Side-Chain Changes in a Minibinder Against Ureidoglycolate Hydrolase

The surface this binder covers on ureidoglycolate hydrolase, from Gammaproteobacteria, consists mostly of loops, with a few strand residues among them. It mixes nonpolar side chains, charged groups and exposed backbone. The 67-residue minibinder lays two helices across it.

Target sequence: MPRTLTRRALPIEPLSADSFKPFGDVIEACGNAMTINQGRCHKFNDLTHIQTDAEGEVAIHIYHTQAIQKPYCIDLLERHPMGSQAFMPLEKQPFLIVVAPDNNQEPDFNNIRCFATDGSQGINYYPGTWHHPLLSMGSGISYLVIDRKGPGQNCDEVLIPEHLSLTVGAQL

Starting binder sequence: NRLEVLKSMLKSFLESFSTFLSKFGASSVADLDVSGLSESDARNLQRYQKITKWLVEEIEKEEKKQQ

Folding the sequences together gives this model.
């Protein structure tokens, strides 16, 4: 008889530039800053770069989300192969970032990672990074979103196999 | 319900925090010698503390709503 796999809770780790590096850049006002405008401004430059293909244009959106109220099943991962996708929270509220490494053009379902931030950090997914939509931990969060607009297929979606089903906020 | 979600997230996050502390031979923040941490490790410690504090405070708020 085939074995039945149980759902597993994703481990949650803090978001840092080093640990997020395979997936994208972290946008945050920390580390070295340049002093400009006669000392009135501290600039944290070169945090990330918005990428698009030759036919793409950069577009800005606002996303508004709601907090997780019950256990959430991670059932889908998506990627945007033709450009980067940046998210900067407009409120300082915690949220979760769920990503997976690529394994030959599919998500590596055995190495899905979940990062948490207090909302002082944004992210910019590299083109092609497998990710789940952001999951708000606090009350509703609005995000400034910067990504590619243009022709072609810029959204690949893959269902997570049921035997690898993962949840956030569930106890086993 | 939201209270159970928050408690589950805190449990998972504290397990990660405990693993982080054990890298330095510590079982709690009180046992940790912060003067020897690299800048990266010190920053991660602050991230663990801030998120843990937020989760604890949010759980307290949610418990009051459900009384």
């Amino acid at each position: 008889m085939p074995r039945t796999l149980t759902r597993r809770a994703l481990p949650i780790e803090p978001l840092s530039a080093d640990s997020f590096k395979p997936f994208g850049d972290v946008i945050e006002a920390c580390g070295n800053a340049m002093t400009i405008n006669q000392g009135r401004c501290h600039k944290f430059n070169d945090l990330t770069h918005i990428q698009t293909d030759a036919e793409g244009e950069v577009a800005i959106h606002i996303y508004h989300t709601q907090a997780i109220q019950k256990p959430y099943c991670i059932d889908l991962l998506e990627r945007h192969p033709m450009g980067s996708q940046a998210f900067m929270p407009l409120e300082k509220q915690p949220f979760l970032i769920v990503v997976a490494p690529d394994n030959n053009q599919e998500p590596d379902f055995n190495n899905i990672r979940c990062f948490a931030t207090d909302g002082s950090q944004g992210i910019n997914y590299y083109p092609g990074t497998w990710h789940h939509p952001l999951l708000s931990m606090g009350s509703g969060i609005s995000y400034l979103v910067i990504d590619r607009k243009g022709p072609g297929q810029n959204c690949d979606e893959v269902l997570i196999p049921e035997h690898l089903s993962l949840t956030v906020g569930a106890q086993l | 319900n939201r209270l159970e979600v928050l408690k589950s997230m805190l449990k998972s996050f504290l397990e990660s925090f405990s693993t982080f502390l054990s890298k330095f031979g510590a079982s709690s923040v009180a046992d940790l010698d912060v003067s020897g941490l690299s800048e990266s490790d010190a920053r991660n410690l602050q991230r663990y503390q801030k998120i843990t504090k937020w989760l604890v405070e949010e759980i307290e708020k949610e418990e009051k709503k459900q009384q």

Every structure and every shift in binding here is a computer model's prediction, and none is measured. Each design changes binder residues in the incumbent, the best sequence so far, and is compared with it.

1. Problem: What happens in the first helix if we change arginine 2 to leucine and phenylalanine 13 to methionine? Solution: The design ranks far lower. Binder Arg2 hydrogen-bonds to the backbone of target Ile68 and Met137, which a leucine side chain cannot do; Leu2 keeps only a main-chain bond to target Gln69. Binder Met13 retains target Ile12 and Pro14 but loses Glu13. Either change could be responsible, and the starting binder remains the incumbent.

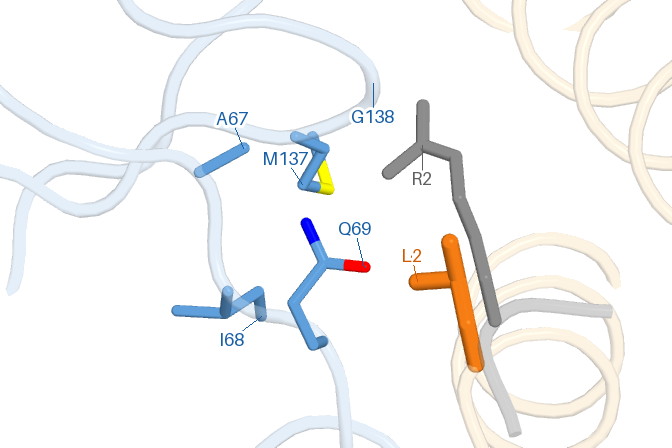
Arginine 2 to leucine near target Ile68, Gln69 and Met137, with the old side chain gray, the new one orange and target residues blue. These views use one predicted model apiece and draw its polar contacts as dashes; a bond that most other predictions lack is treated as absent in the text.

2. Problem: How about a change in each helix, serine 8 to lysine and tryptophan 54 to isoleucine? Solution: Predicted binding is weaker. Binder Lys8 lies along target Gly169, Ala170 and Gln171 but lacks serine's hydrogen bond to the Ala170 backbone. The smaller Ile54 keeps target Pro94 and trades Met137 and Gly138 for Asp118. A new salt bridge from binder Lys50 to target Asp118 apparently does not compensate.

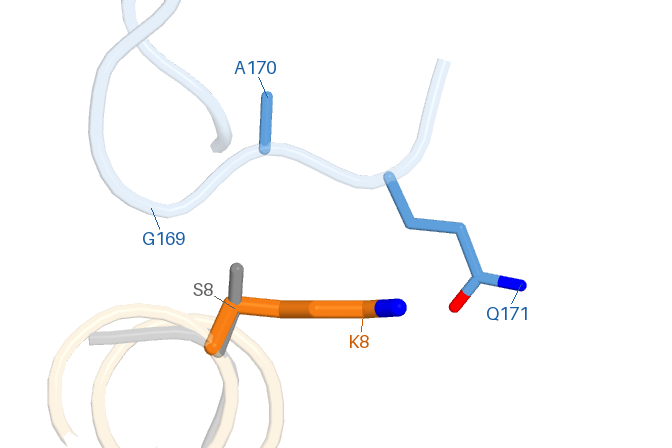
Serine 8 to lysine beside target Gly169, Ala170 and Gln171.

3. Problem: Where does changing arginine 47 to glutamine, in the second helix, leave us? Solution: It comes out ahead in the prediction and becomes the incumbent. Binder Gln47 still rests on target Pro14 but gives up contact with the target's Ser16, a hydrogen bond to its Leu15 backbone and a salt bridge to its Glu28. Those losses do not explain the gain. Distant adjustments may contribute, such as binder Lys7 meeting target Leu172.

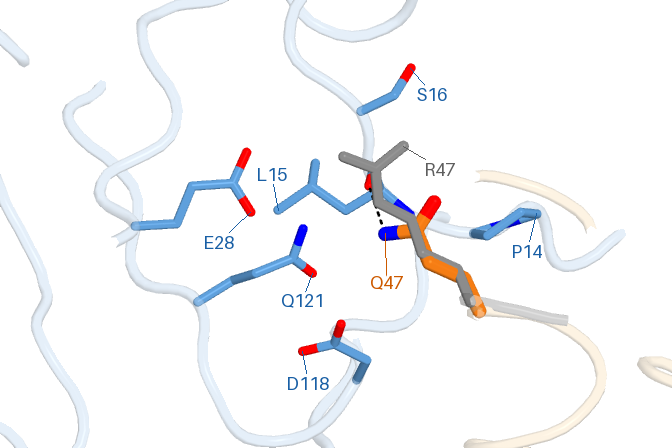
Arginine 47 to glutamine among target Pro14, Leu15, Ser16 and Glu28.

4. Problem: One turn earlier, what follows from changing arginine 43 to tyrosine? Solution: Predicted affinity decreases sharply. In the incumbent, binder Arg43 forms a salt bridge with target Glu28. Tyrosine keeps the contact with target Cys30 and hydrogen-bonds to Glu28 and Gln121, but these neutral bonds seem a poor substitute for a positive charge beside that acid.

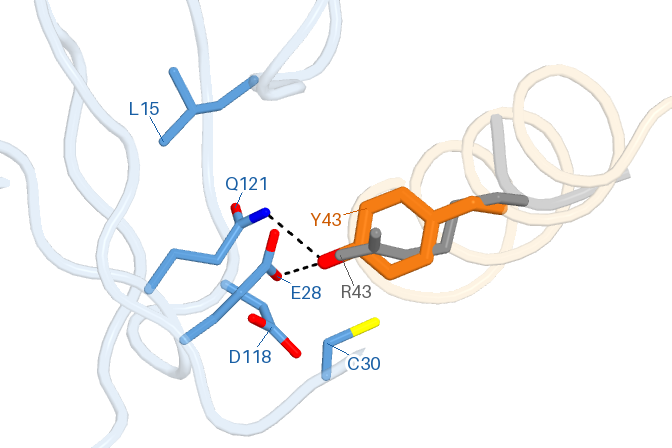
Arginine 43 to tyrosine near target Glu28, Cys30 and Gln121.

5. Problem: How does the first helix respond to changing leucine 6 to isoleucine and phenylalanine 13 to lysine? Solution: The design falls far behind in the prediction, with no reliable placement on the target. In the incumbent, binder Leu6 only grazes target Met137, and binder Phe13 leans on target Ile12. A charge beside that nonpolar residue could be costly, as could a branched isoleucine in the helix, but the effects cannot be separated.

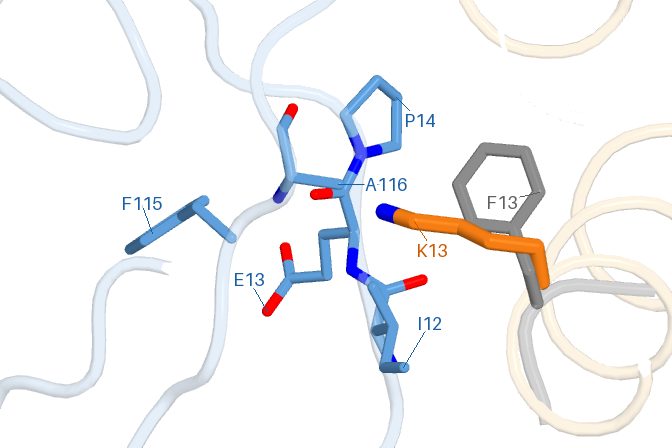
Phenylalanine 13 to lysine, overlaid on the incumbent's pose, near target Ile12, Glu13 and Pro14.

6. Problem: What if we change valine 5 to leucine in the first helix and glutamate 58 to leucine in the second? Solution: Predicted binding is much weaker. Binder Leu5 keeps target Ile68, Lys70 and Pro71, exchanging Gln69 for Met137. Binder Leu58 reaches target Gly138, whereas glutamate has no lasting contact. Meanwhile binder Lys7 and Ser8 lose target Leu172, so the added packing may come at the price of shifting the first helix.

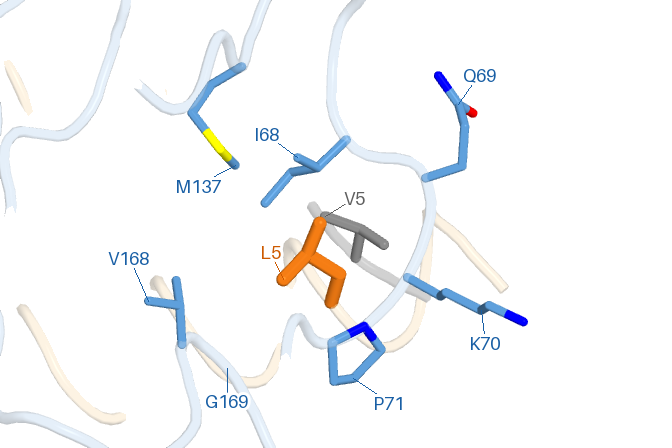
Valine 5 to leucine among target Ile68, Lys70, Pro71 and Met137.

7. Problem: What do you expect from lysine 50 to glycine, in the second helix? Solution: This ranks far lower. Binder Lys50 lies against target Asp118, a natural partner for its positive charge, and glycine makes no sustained contact. Glycine also tends to loosen helices, so the cost may involve the binder's fold as well as its interface.

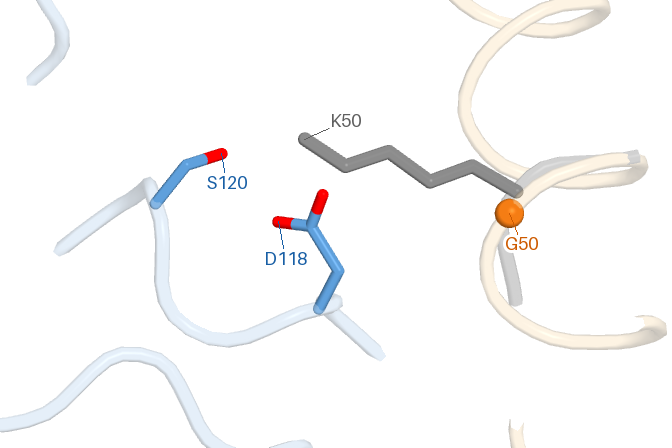
Lysine 50 to glycine beside target Asp118 and Ser120.

8. Problem: Back in the first helix, how do arginine 2 to tryptophan and serine 12 to asparagine fare together? Solution: Predicted affinity increases, and both changes join Gln47 in the incumbent. Binder Trp2 gives up arginine's hydrogen bond to the target Gly138 backbone and settles against Ala67, Met137 and Gly138. Binder Asn12 keeps serine's contacts, including a hydrogen bond to the target Leu10 backbone, while also touching Ala9 and bonding to the Val168 backbone. Its longer amide seems suited to bridging these loops, though neither change can take sole credit.

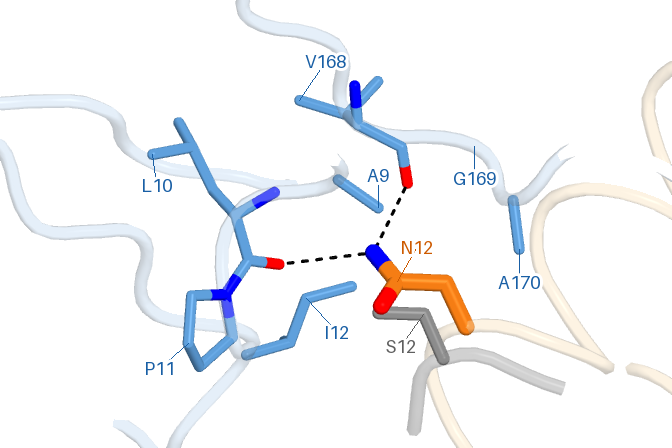
Serine 12 to asparagine among target Ala9, Leu10, Ile12 and Val168.

9. Problem: A turn further along, what does serine 16 to threonine do? Solution: The prediction puts it far behind. Binder Thr16 preserves the hydrogen bond to the target Ile12 backbone and adds contact with Glu13, so the local contacts offer no clear explanation. Elsewhere, binder Glu4 loses a salt bridge to target Lys70. Perhaps the extra methyl group crowds a close fit.

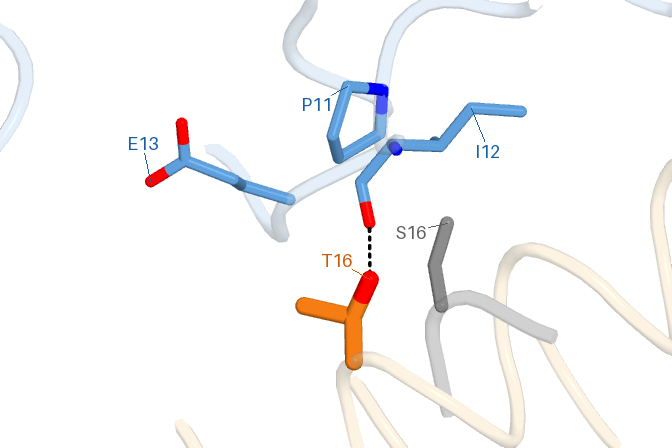
Serine 16 to threonine near target Pro11, Ile12 and Glu13.

10. Problem: What is the effect of leucine 6 to methionine, in the first helix? Solution: The design ranks higher, and Met6 is carried forward. Where leucine only brushes target Met137, methionine rests against Gly138. Binder Met9 and Asn12 also gain packing against target Val168. A flexible, unbranched chain plausibly fits this loop more comfortably. The salt bridge from binder Glu4 to target Lys70 disappears here too, which suggests it is dispensable.

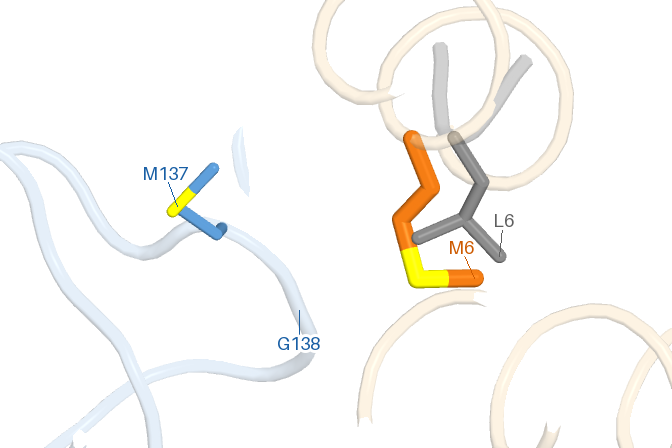
Leucine 6 to methionine beside target Met137 and Gly138.

11. Problem: In the same helix, how does lysine 11 to proline turn out? Solution: There is a large decrease in predicted affinity. Binder Lys11 lies against target Ala170 and Leu172 and hydrogen-bonds to the Gln171 backbone, while proline holds none of them. Proline also lacks the backbone hydrogen that a helix uses for its own bonding, so distortion probably adds to the loss.

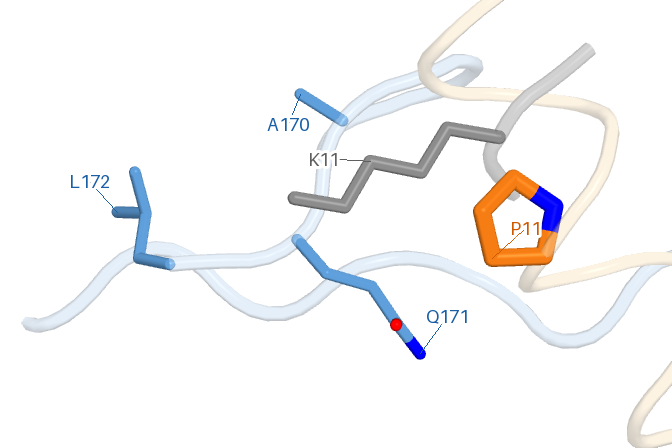
Lysine 11 to proline near target Ala170, Gln171 and Leu172.

12. Problem: One turn back, what comes of serine 8 to valine? Solution: It ranks far below the incumbent, and the model finds no dependable bound arrangement. Binder Ser8 sits close against target Gly169 and Leu172, with its hydroxyl and main chain bonding to the Ala170 backbone. Valine removes the hydroxyl and adds bulk, probably preventing that approach. The earlier design carrying Lys8 likewise loses a bond to this backbone.

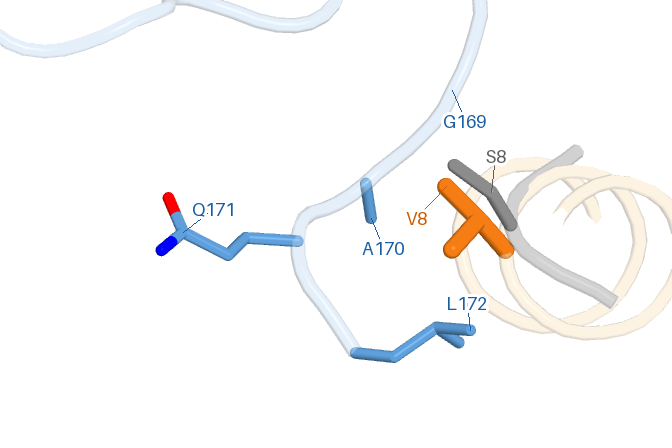
Serine 8 to valine, overlaid on the incumbent's pose, beside target Gly169, Ala170 and Leu172.

13. Problem: What would you guess for serine 16 to leucine, in the first helix? Solution: Predicted binding is far weaker, and the complex is too uncertain to read new contacts from. Binder Ser16 nestles against target Ile12 and hydrogen-bonds to its backbone. A leucine side chain cannot make that bond and probably needs more room than the site offers.

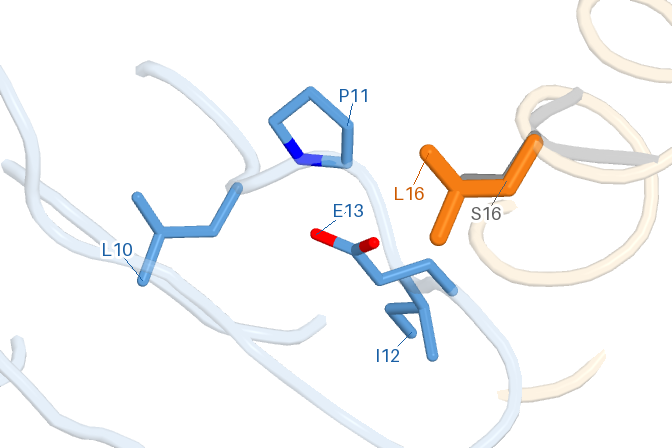
Serine 16 to leucine, overlaid on the incumbent's pose, near target Pro11, Ile12 and Glu13.

14. Problem: And serine 16 to methionine? Solution: This too comes out far behind in the prediction, without a trustworthy pose. Methionine is more flexible than leucine but still has no hydroxyl for the target Ile12 backbone. Since threonine keeps the bond and also ranks far lower, limited space is the simplest inference covering all three replacements.

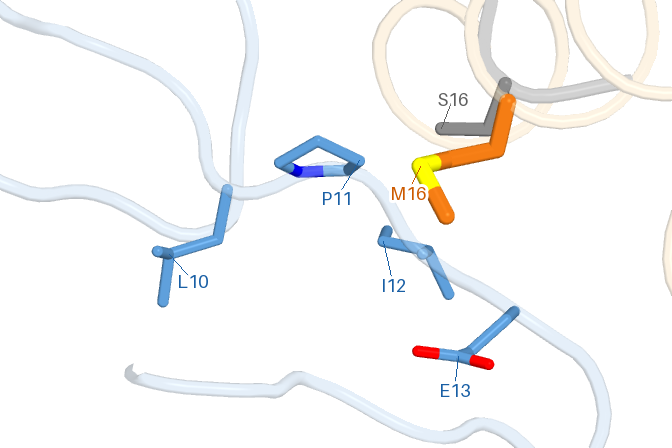
Serine 16 to methionine, overlaid on the incumbent's pose, near target Leu10, Pro11 and Ile12.

15. Problem: In the second helix, what happens with tyrosine 48 to phenylalanine? Solution: Predicted affinity decreases steeply. The ring still meets target Pro14, but the hydrogen bond to the target Ile12 backbone goes with the hydroxyl. Binder Trp2 and Met6 also lose target Gly138. The hydroxyl is the only chemical difference, so its bond likely helps seat the binder.

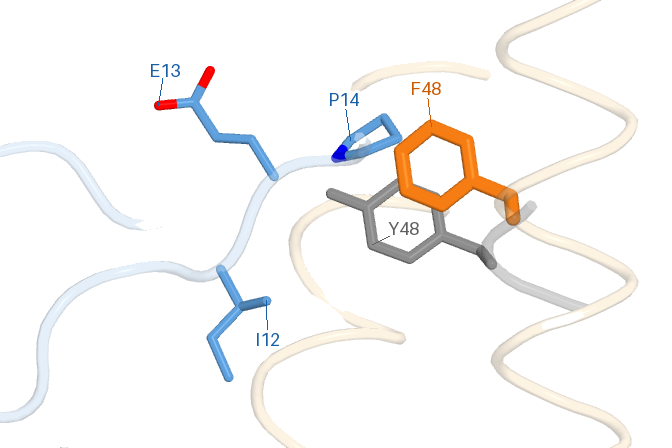
Tyrosine 48 to phenylalanine beside target Ile12, Glu13 and Pro14.

16. Problem: A turn earlier, how does asparagine 44 to isoleucine compare? Solution: It ranks lower. Either side chain touches target Pro14, so the more hydrophobic one finds no new partner. Elsewhere, binder Met9 and Asn12 lose packing against target Val168, as does binder Lys50 against target Asp118, hinting at a shift across the interface.

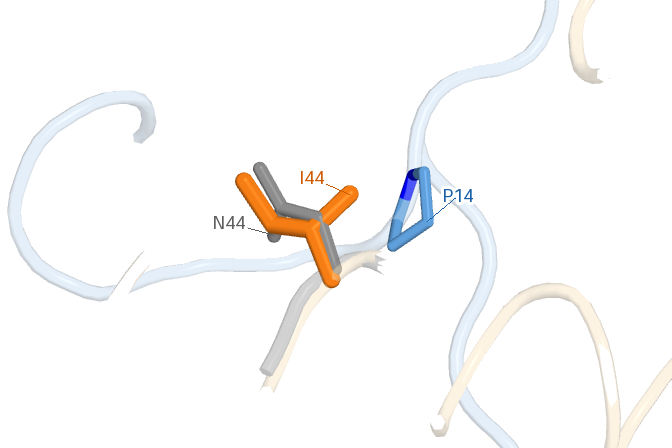
Asparagine 44 to isoleucine beside target Pro14.

17. Problem: What about asparagine 44 to valine? Solution: Predicted binding is much weaker than the incumbent's. Contact with target Pro14 again survives, while binder Trp2, Met6 and Met9 lose target Ala67, Gly138 and Val168, respectively. Valine and isoleucine are both nonpolar and branch near the backbone, and either trait may be unsuitable here. The local contacts do not explain why valine costs more.

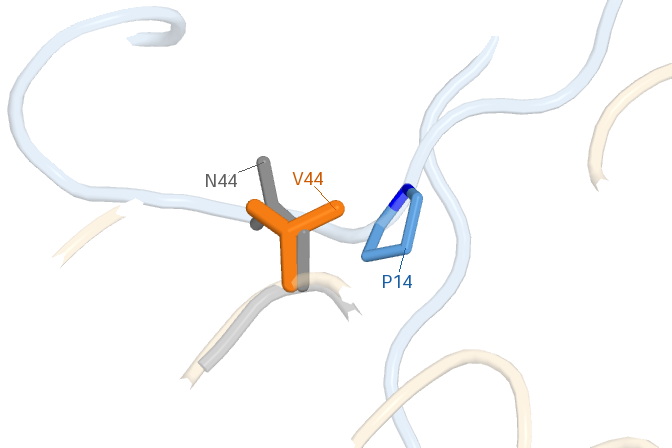
Asparagine 44 to valine beside target Pro14.

18. Problem: Within the first helix, what results from pairing methionine 9 to leucine with asparagine 12 to serine? Solution: The pair comes out behind in the prediction. Binder Leu9 keeps methionine's partners, target Met137 and Val168. Binder Ser12 still bonds to the target Leu10 backbone but no longer reaches Ala9 or Val168. That fits a bridging role for asparagine, although the leucine may share the blame.

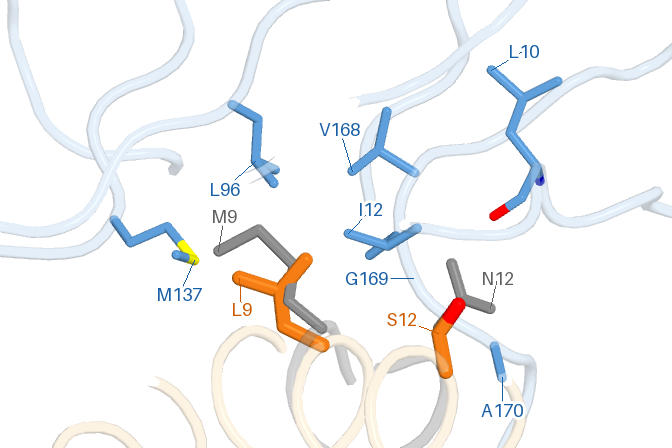
Asparagine 12 to serine and methionine 9 to leucine among target Leu10, Ile12, Met137 and Val168.

19. Problem: Taking one position in each helix, how do lysine 11 to serine and glutamine 47 to tyrosine fare? Solution: The design ranks much lower. Binder Ser11 scarcely reaches target Ala170 and loses lysine's hold on Gln171 and Leu172. Binder Tyr47 lies against target Pro14, Asp118 and Gln121, but lacks the hydrogen bonds that the incumbent's glutamine makes to the side chain and backbone of Asp118. Either loss could account for the result.

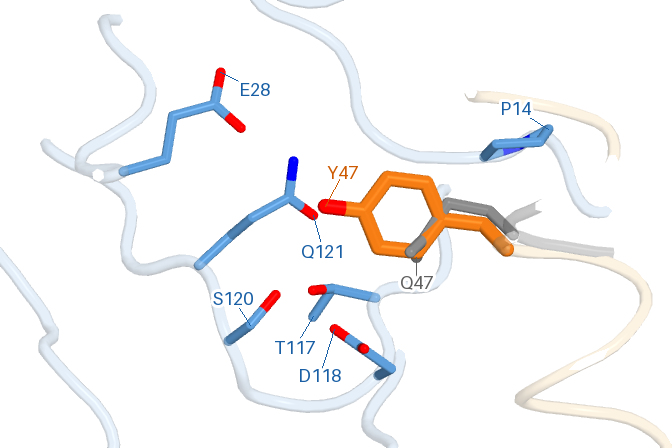
Glutamine 47 to tyrosine near target Pro14, Asp118 and Gln121.

The best overall is design 10, which combines arginine 2 to tryptophan, leucine 6 to methionine, serine 12 to asparagine and arginine 47 to glutamine. Its predicted binding is far stronger than the starting binder's, and its interface is modelled with confidence.

Final binder sequence: NWLEVMKSMLKNFLESFSTFLSKFGASSVADLDVSGLSESDARNLQQYQKITKWLVEEIEKEEKKQQ

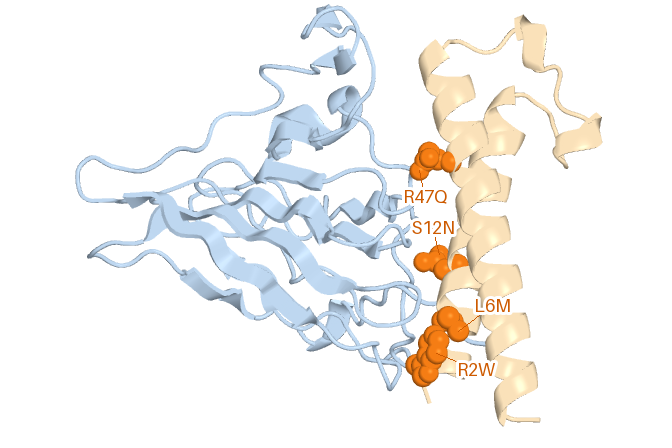
The whole final complex, with the target pale blue, the binder pale orange and the side chains that differ from the start as orange spheres.

What, then, does this target want from a binder? Along the first helix, the predictions favor polar side chains sized to meet exposed target backbone: serine at 8 for Ala170, lysine at 11 for Gln171, and serine at 16 for Ile12. They also favor methionine at 6 against target Gly138. Binder Trp2 and the loop-bridging Asn12 are favored as a pair. Binder Val5, Met9 and Phe13 supply nonpolar packing, though none is tested alone.

Along the second helix, the predictions favor positive charges at 43 and 50, facing target Glu28 and Asp118, amides at 44 and 47 beside target Pro14, and tyrosine at 48 to bond with the target Ile12 backbone. Binder Ile51, Trp54 and Leu55 cover the nonpolar patch around target Pro94 and Met137.

The predictions disfavor larger side chains at binder positions 8 and 16, branched nonpolar ones at 44, proline at 11 and glycine at 50. Extra contacts alone are a poor guide on this surface, where the higher-ranked designs appear to match the length and chemistry of each side chain to the loop it faces.